Antibody Fv mutations against a DUF3039 domain-containing protein

The target is a DUF3039 domain-containing protein from Amycolatopsis.

Target sequence: MVVLASTYDPPEWRTADGELHLVVERQIWGDEIAVRTVEPCDRMIRVSGADMRRPDAPPCHFCARAAREHYPTVAIASSSGSDRG

Starting Fv, numbered sequentially along each chain: VH: DVQLQESGPSLVKPSQTLSLTCSVTGDSITSDYWSWIRKFPGNRLEYMGYVDTSGRPYYNPSLKSRISITRDTSKNQYYLDLNSVTTEDTATYYCANYTLNYWGQGTLVTVSA VL: DIVLTQSPATLSVTPGNSVSLSCRASQSVDKILHWYQQKSHESPRLLIKFADELVSGIPSRFSGSGSGTDFTLSINSVETEDFGMYFCQQFYKRNLTFGGGTKLEIK

In silico complex, binder last:
Amino acid sequence: MVVLASTYDPPEWRTADGELHLVVERQIWGDEIAVRTVEPCDRMIRVSGADMRRPDAPPCHFCARAAREHYPTVAIASSSGSDRG
Amino acid sequence: DVQLQESGPSLVKPSQTLSLTCSVTGDSITSDYWSWIRKFPGNRLEYMGYVDTSGRPYYNPSLKSRISITRDTSKNQYYLDLNSVTTEDTATYYCANYTLNYWGQGTLVTVSA
Amino acid sequence: DIVLTQSPATLSVTPGNSVSLSCRASQSVDKILHWYQQKSHESPRLLIKFADELVSGIPSRFSGSGSGTDFTLSINSVETEDFGMYFCQQFYKRNLTFGGGTKLEIK
Repeated sequence: MVVLASTYDPPEWRTADGELHLVVERQIWGDEIAVRTVEPCDRMIRVSGADMRRPDAPPCHFCARAAREHYPTVAIASSSGSDRG
Repeated sequence: DVQLQESGPSLVKPSQTLSLTCSVTGDSITSDYWSWIRKFPGNRLEYMGYVDTSGRPYYNPSLKSRISITRDTSKNQYYLDLNSVTTEDTATYYCANYTLNYWGQGTLVTVSA
Repeated sequence: DIVLTQSPATLSVTPGNSVSLSCRASQSVDKILHWYQQKSHESPRLLIKFADELVSGIPSRFSGSGSGTDFTLSINSVETEDFGMYFCQQFYKRNLTFGGGTKLEIK
């Protein structure tokens, strides 16, 4: 089984568990993908096929706040929208 | 396949720095994150921290003031330094990749006067 | 920290019988829980990933179940090479933690 981890620097927006999250890492476990979100969201989330088909999911509140406070180049506007990375 | 091998002293005196090397073969250390784990007498495992693909570390908060994890990409090695050791730091030390599916054989380090 | 509590601490079994090992998390880890085996004088070996997914090369007598806080590792028809320590491990939070282990020994 091939297992790899890689860093997103700067963090990137990815849909996981039905929401856009700002992710700092991606893990590949054979044919499965999991992502780790930025602080303070800080969790590992498995990425489903449905997530991959929803690039415009609503943003996670914790991730949107983290982007505004710590990653201004990837921040999402407060009224709506998503960042395409 | 990826292989990991720990090396370093087996005996360290209290208050000194425990320094270990992990040599990685079969892949570049820039292709994954790399971890240190230790097993105490009594079989309790403790995750110590990692270094990421860019060389940035993460440390278990319980060790944060005493631990350093670094790497040398030209030697394909990464390192553990644990400062101010006590007898409670006696353990078998393992290097492993981030997701803990490749492990070294482990090296017993005894902290004793 | 997420505390993982494994029970029982020791489990004695006659080869050929089946056993179940418990891991309980102090808060939800979703399915981000992995099981390791460590035999005497060996390094840990990954058995089950994501609570219930058997790792390639691991015998099919091993299986896992659970989500959230309650997890089980099952061994159907224990063989003599299965004796040793079993650890659960969560990676849901960045500060990963291990359970205290269950020792599987011959009855």

Every structure and outcome here is computed rather than measured, so each statement about binding is a prediction drawn from a modeled interface.

Variant 1. What does heavy-chain D32N do? Result: Predicted binding is improved. Asp32 in CDR-H1 only grazes target Val3, Leu4 and Ala5, whereas asparagine hydrogen-bonds to the backbone of Val3 and Ala5. An amide can both donate and accept hydrogen bonds, which probably suits this target strand better than a carboxylate. This variant becomes the baseline.

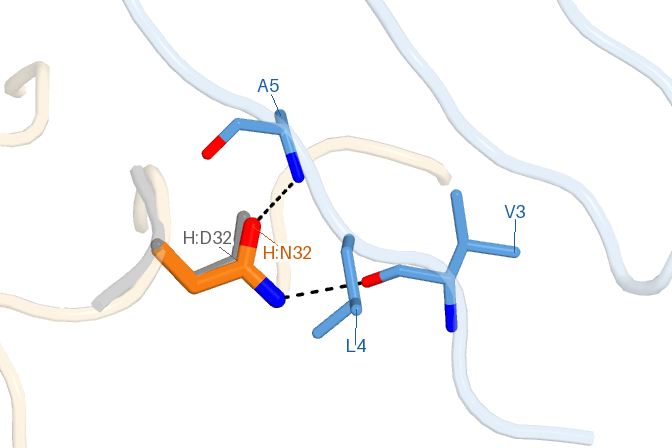
Heavy-chain D32N, with the old side chain in gray, the new one in orange, and target Val3, Leu4 and Ala5 in blue. Dashes in these pictures mark polar contacts in a single prediction; a bond that most other predictions lack is treated as absent in the text.

Variant 2. How does heavy-chain Y33H fare with light-chain K49P? Result: The pair scores below the baseline. Histidine in CDR-H1 keeps the hydrogen bond to target Thr7 but loses the tyrosine's packing against Ala5, Ser6 and Glu25. In the light-chain framework, proline still touches target Met1 and Trp29 but cannot replace the lysine's salt bridge to Glu32. Either loss could matter.

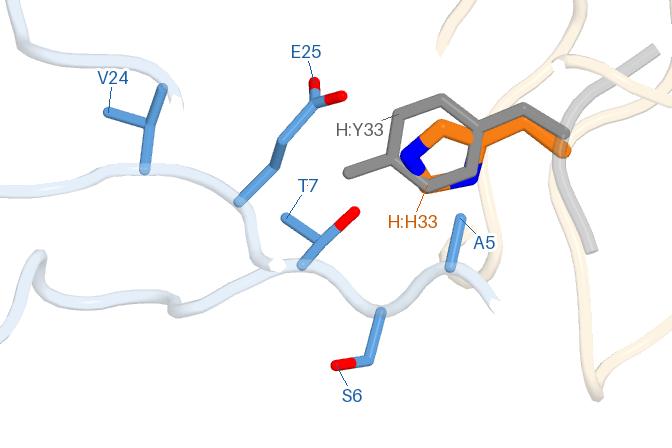
Heavy-chain Y33H beside target Ala5, Ser6, Thr7 and Glu25.

Variant 3. What follows from light-chain F50Q? Result: Predicted binding is greatly reduced. Phe50 in CDR-L2 rests against target Trp29, Glu32 and Arg46, while glutamine retains only Trp29. A broad aromatic face likely covers this patch better than a flexible, polar side chain.

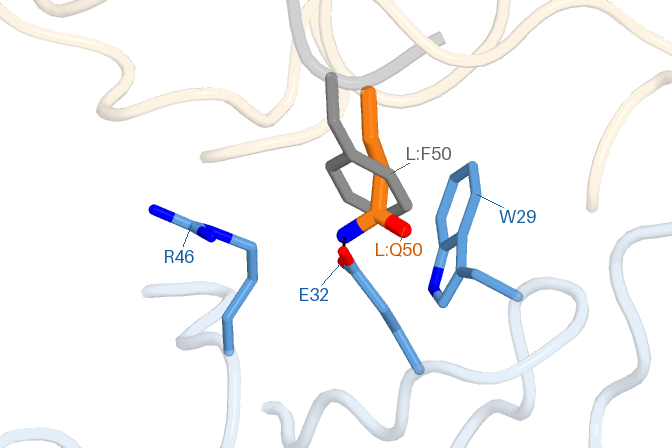
Light-chain F50Q with target Trp29, Glu32 and Arg46.

Variant 4. What if light-chain F91L and Y92D are combined? Result: The variant scores far below the baseline. Both original CDR-L3 residues hydrogen-bond through their backbones to target Arg36, and their rings lie against Arg36 and Arg43, respectively. Removing the rings may undermine this arrangement, but the variant cannot be placed reliably on the target, so its contacts are unknown.

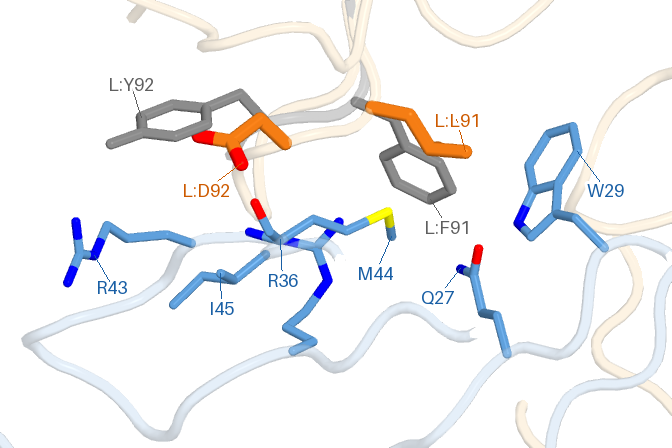
Light-chain F91L and Y92D, laid onto the earlier design's pose, near target Trp29, Arg36, Arg43 and Met44.

Variant 5. How do heavy-chain N101A and light-chain R94G compare with the baseline? Result: They score far below it. In the baseline, heavy-chain Asn101 hydrogen-bonds to the backbone of target Met1. Light-chain Arg94 lies against target Arg36, forms a salt bridge with Glu39 and bonds through its backbone to Asp42. The new binding geometry is uncertain, though glycine removes the charge and may loosen CDR-L3.

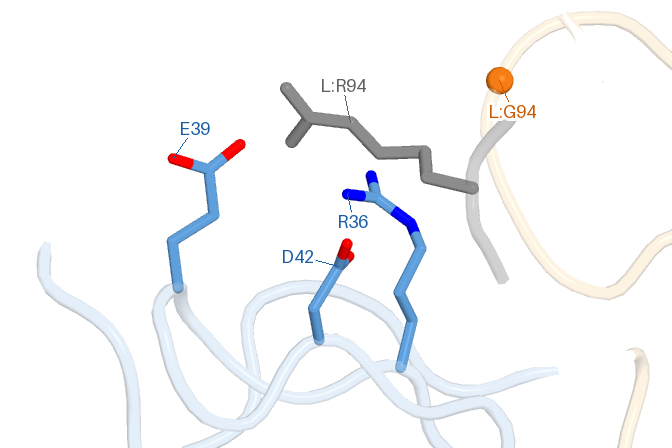
Light-chain R94G near target Arg36, Glu39 and Asp42.

Variant 6. What comes of heavy-chain T99L with light-chain F91R? Result: Predicted binding is essentially unchanged. Leucine in CDR-H3 keeps the threonine's contacts with target Val3 and Trp29 and adds Gln27. The new arginine packs against target Trp29 and Met44 instead of Arg36, while preserving the backbone hydrogen bond to Arg36. Heavy-chain hydrogen bonds to target Met1 and Val3 disappear, perhaps offsetting the gains. Neither mutation is carried forward from this variant.

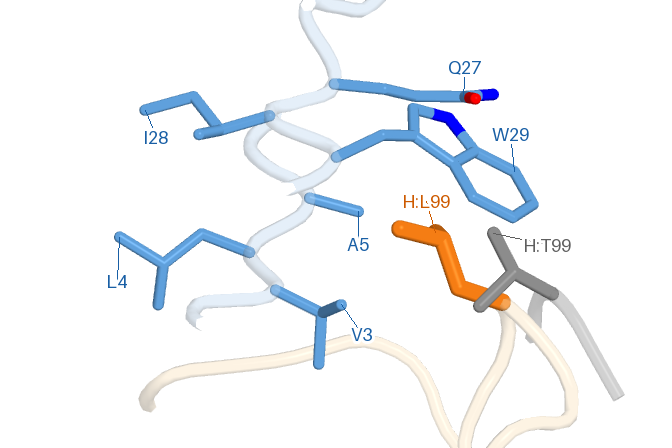
Heavy-chain T99L with target Val3, Gln27 and Trp29.

Variant 7. What is the effect of light-chain I32K plus F91Y? Result: Predicted binding is sharply reduced. Ile32 in CDR-L1 normally touches target Met44, and Phe91 in CDR-L3 meets target Arg36. A new positive charge or an added hydroxyl may fit poorly here, but no dependable model of the complex emerges to show the cause.

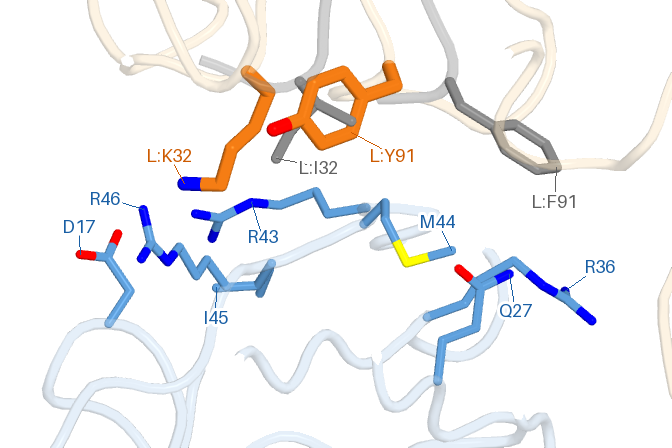
Light-chain I32K and F91Y near target Arg36, Arg43, Met44 and Arg46.

Variant 8. How does light-chain K93S fare? Result: It scores below the baseline. Lys93 in CDR-L3 lies along target Asp42 and hydrogen-bonds to its backbone, whereas serine merely brushes target Arg36. Serine is probably too short to make the same contacts. Neighboring light-chain Arg94 also loses its bond to Asp42.

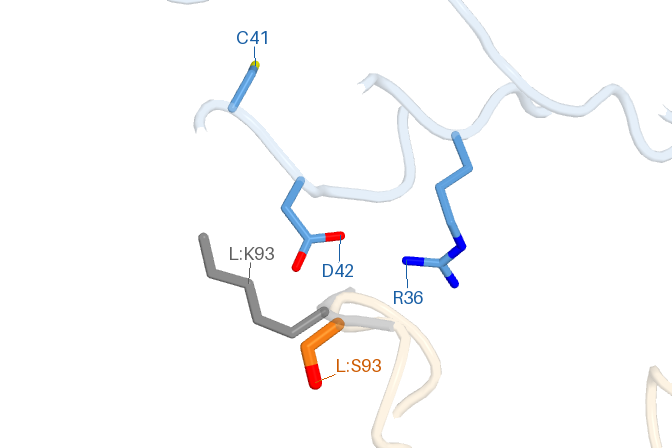
Light-chain K93S beside target Arg36, Cys41 and Asp42.

Variant 9. What happens with light-chain I32A and K93R? Result: The pair falls far below the baseline. Alanine trims the side chain that meets target Met44, while arginine keeps the charge beside target Asp42 but changes its shape. The variant's placement is too uncertain for contacts to explain the drop.

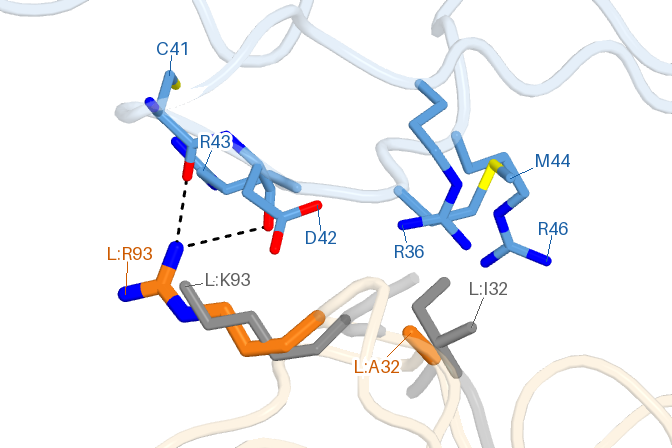
Light-chain I32A and K93R with target Cys41, Asp42, Met44 and Arg46.

Variant 10. What does heavy-chain R56F do? Result: Predicted binding is greatly reduced. Arg56 in CDR-H2 forms a salt bridge with target Asp9, and phenylalanine finds no lasting contact in its place. Because this mutation is made alone, it suggests that the charge pair is an important anchor.

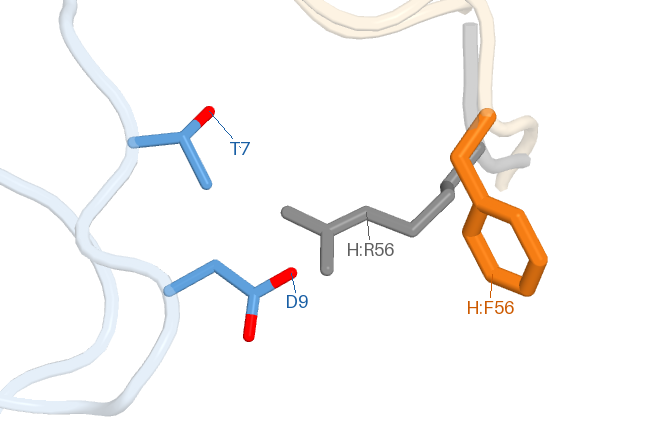
Heavy-chain R56F near target Thr7 and Asp9.

Variant 11. Where does heavy-chain Y33G with light-chain R94Q land? Result: It scores below the baseline. Glycine gives up the tyrosine's contacts with target Ala5, Ser6, Thr7 and Glu25. Glutamine stays against target Arg36 but loses the salt bridge to Glu39 and the hydrogen bond to Asp42. Both mutations plausibly contribute.

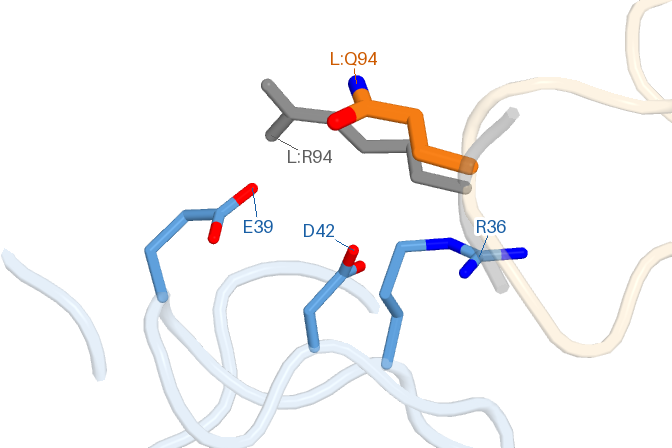
Light-chain R94Q with target Arg36, Glu39 and Asp42.

Variant 12. What if heavy-chain T53D and T99L are combined? Result: The variant scores above the baseline. Thr53 in CDR-H2 hydrogen-bonds to target Thr7; aspartate keeps that link, also bonds to the Thr7 backbone and touches target Ser6. Leucine again adds target Gln27 to its contacts with Val3 and Trp29. A carboxylate is well suited to a backbone NH, and leucine offers more nonpolar surface, but neither mutation is tested alone. Both enter the baseline, joining heavy-chain D32N.

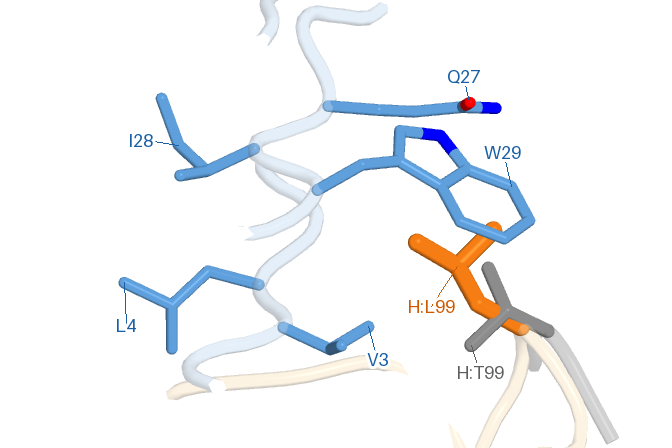
Heavy-chain T99L beside target Val3, Gln27 and Trp29.

Variant 13. How does light-chain I32F fare? Result: Predicted binding is reduced. Isoleucine touches target Met44, and phenylalanine extends to Ile45 and Arg46 as well. However, light-chain Lys31, Phe50 and Phe91 lose their packing against target Arg46, Glu32 and Arg36, respectively. The larger ring seems to gain contacts at its neighbors' expense.

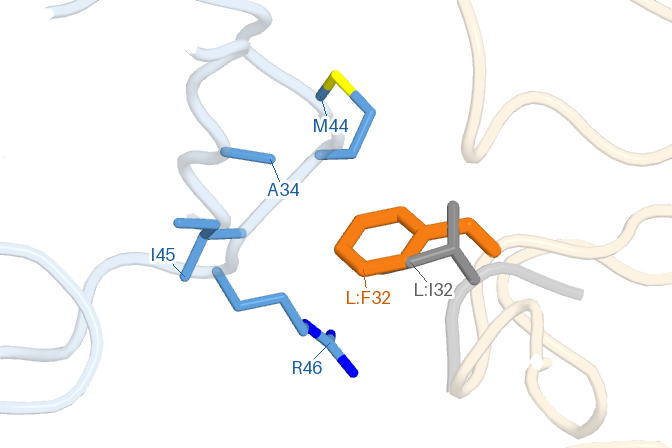
Light-chain I32F with target Met44, Ile45 and Arg46.

Variant 14. What follows from heavy-chain N32Y and light-chain Y92L? Result: Together they score far below the baseline. The new tyrosine still touches target Leu4 but lacks the asparagine's hydrogen bonds to the Val3 and Ala5 backbone. Leucine preserves the CDR-L3 backbone bonds to target Arg36 and Met44 but no longer covers Arg43. The drop may reflect losses at both sites.

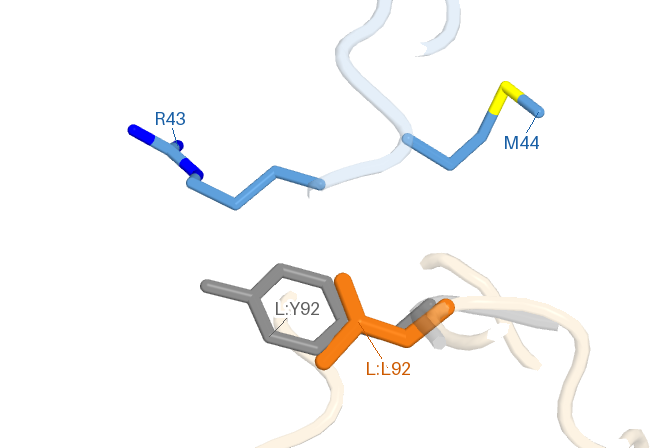
Light-chain Y92L beside target Arg43 and Met44.

Variant 15. What do light-chain E53K and Y92R do together? Result: Predicted binding is reduced. Glu53 in CDR-L2 forms a salt bridge with target Arg46, and lysine puts a like charge there instead. The new arginine packs against target Arg43, as the tyrosine does, but brings positive charges together and loses the backbone bond to Arg36. Repulsion is a likely cause, despite a new salt bridge from light-chain Asp30 to target Arg43.

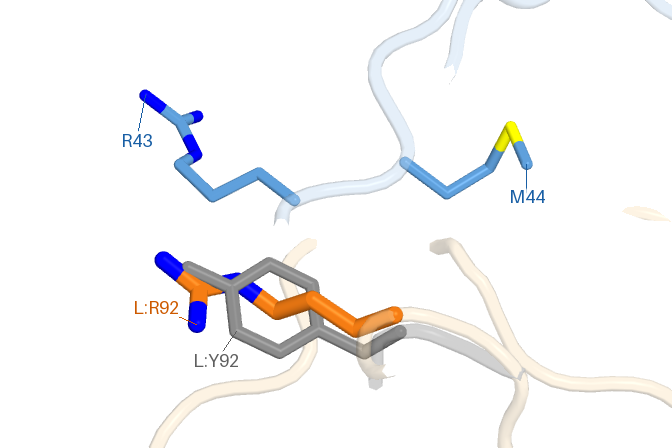
Light-chain Y92R with target Arg43 and Met44.

Variant 16. How does heavy-chain Y98H fare with light-chain R94A? Result: This combination scores below the baseline. Histidine in CDR-H3 still touches target Ala5 and hydrogen-bonds to Glu25, but lacks the tyrosine's packing against Glu25. Alanine stays beside target Arg36 without the arginine's links to Glu39 and Asp42. The effects of these losses cannot be separated.

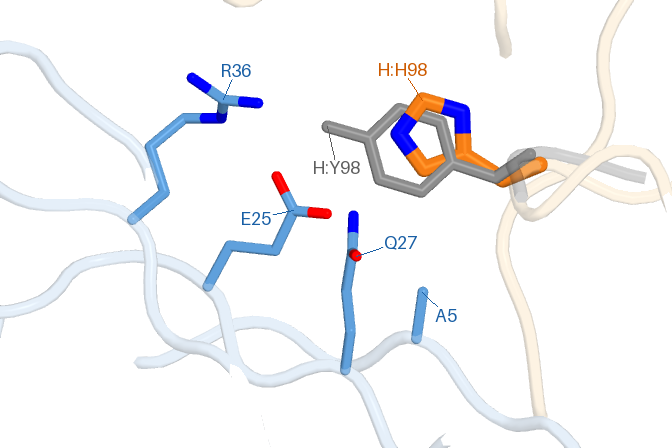
Heavy-chain Y98H near target Ala5, Glu25, Gln27 and Arg36.

Variant 17. What comes of heavy-chain Y33F with N101V? Result: Predicted binding is improved. Phenylalanine keeps the packing against target Ala5, Ser6 and Glu25, and rests against Thr7 instead of hydrogen-bonding to it. Valine in CDR-H3 touches target Met1 as well as Val3, where asparagine now meets only Val3. The tyrosine hydroxyl appears dispensable, and valine plausibly suits its nonpolar neighbors, although neither mutation can be credited alone. Both are kept.

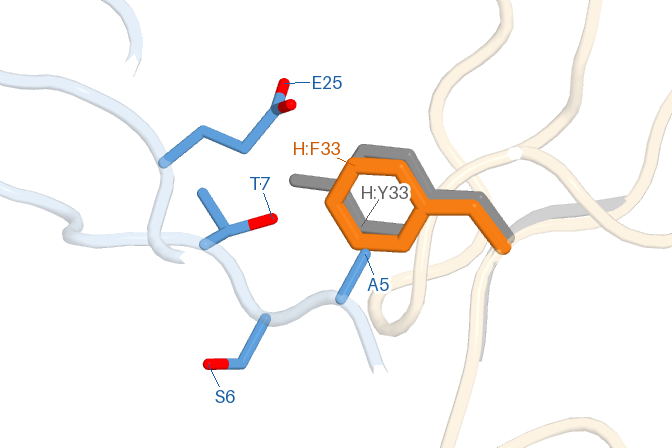
Heavy-chain Y33F with target Ala5, Ser6, Thr7 and Glu25.

The best design overall is variant 17, which carries heavy-chain D32N, Y33F, T53D, T99L and N101V with the original light chain. It scores far above the starting design, and its interface is predicted with confidence.

Final sequence: VH: DVQLQESGPSLVKPSQTLSLTCSVTGDSITSNFWSWIRKFPGNRLEYMGYVDDSGRPYYNPSLKSRISITRDTSKNQYYLDLNSVTTEDTATYYCANYLLVYWGQGTLVTVSA VL: DIVLTQSPATLSVTPGNSVSLSCRASQSVDKILHWYQQKSHESPRLLIKFADELVSGIPSRFSGSGSGTDFTLSINSVETEDFGMYFCQQFYKRNLTFGGGTKLEIK

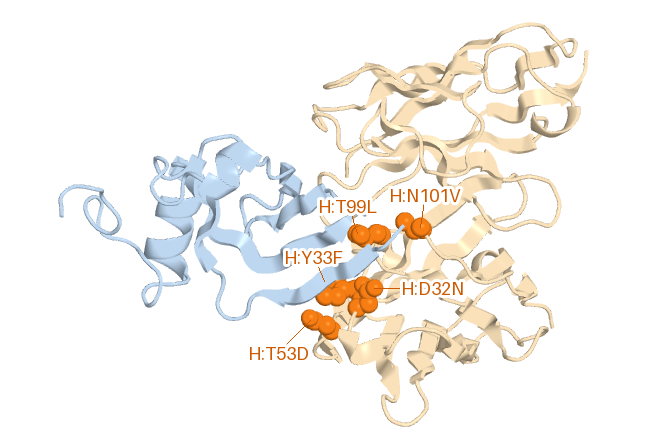
The whole final complex, with the target in pale blue, the binder in pale orange and the side chains that differ from the start as orange spheres.

What does this target want from a binder? Along the target's N-terminal strand, the predictions favor side chains that hydrogen-bond to its backbone: heavy-chain Asn32 for target Val3 and Ala5, and heavy-chain Asp53 for target Thr7. They also favor aromatic rings at heavy-chain 33 and 98 against target Ala5 and Glu25, aliphatic residues at heavy-chain 99 and 101 around target Met1, Val3 and Trp29, and heavy-chain Arg56 opposite target Asp9.

On the light chain, the predictions favor the starting residues. Phe50 covers target Trp29, Glu32 and Arg46, and medium-sized Ile32 fits target Met44. Aromatic residues at light-chain 91 and 92 meet target Arg36 and Arg43, although arginine at 91 is tolerated in one pairing. Light-chain Lys93 reaches target Asp42, while light-chain Lys49, Glu53 and Arg94 complement the charges of target Glu32, Arg46 and Glu39.

The evidence is most direct at heavy-chain 32 and 56 and light-chain 32, 50 and 93, where mutations are tested singly. Overall, the predictions argue against breaking salt bridges, placing positive charge beside target Arg43 or Arg46, trading well-packed rings for smaller side chains, and adding bulk at light-chain 32.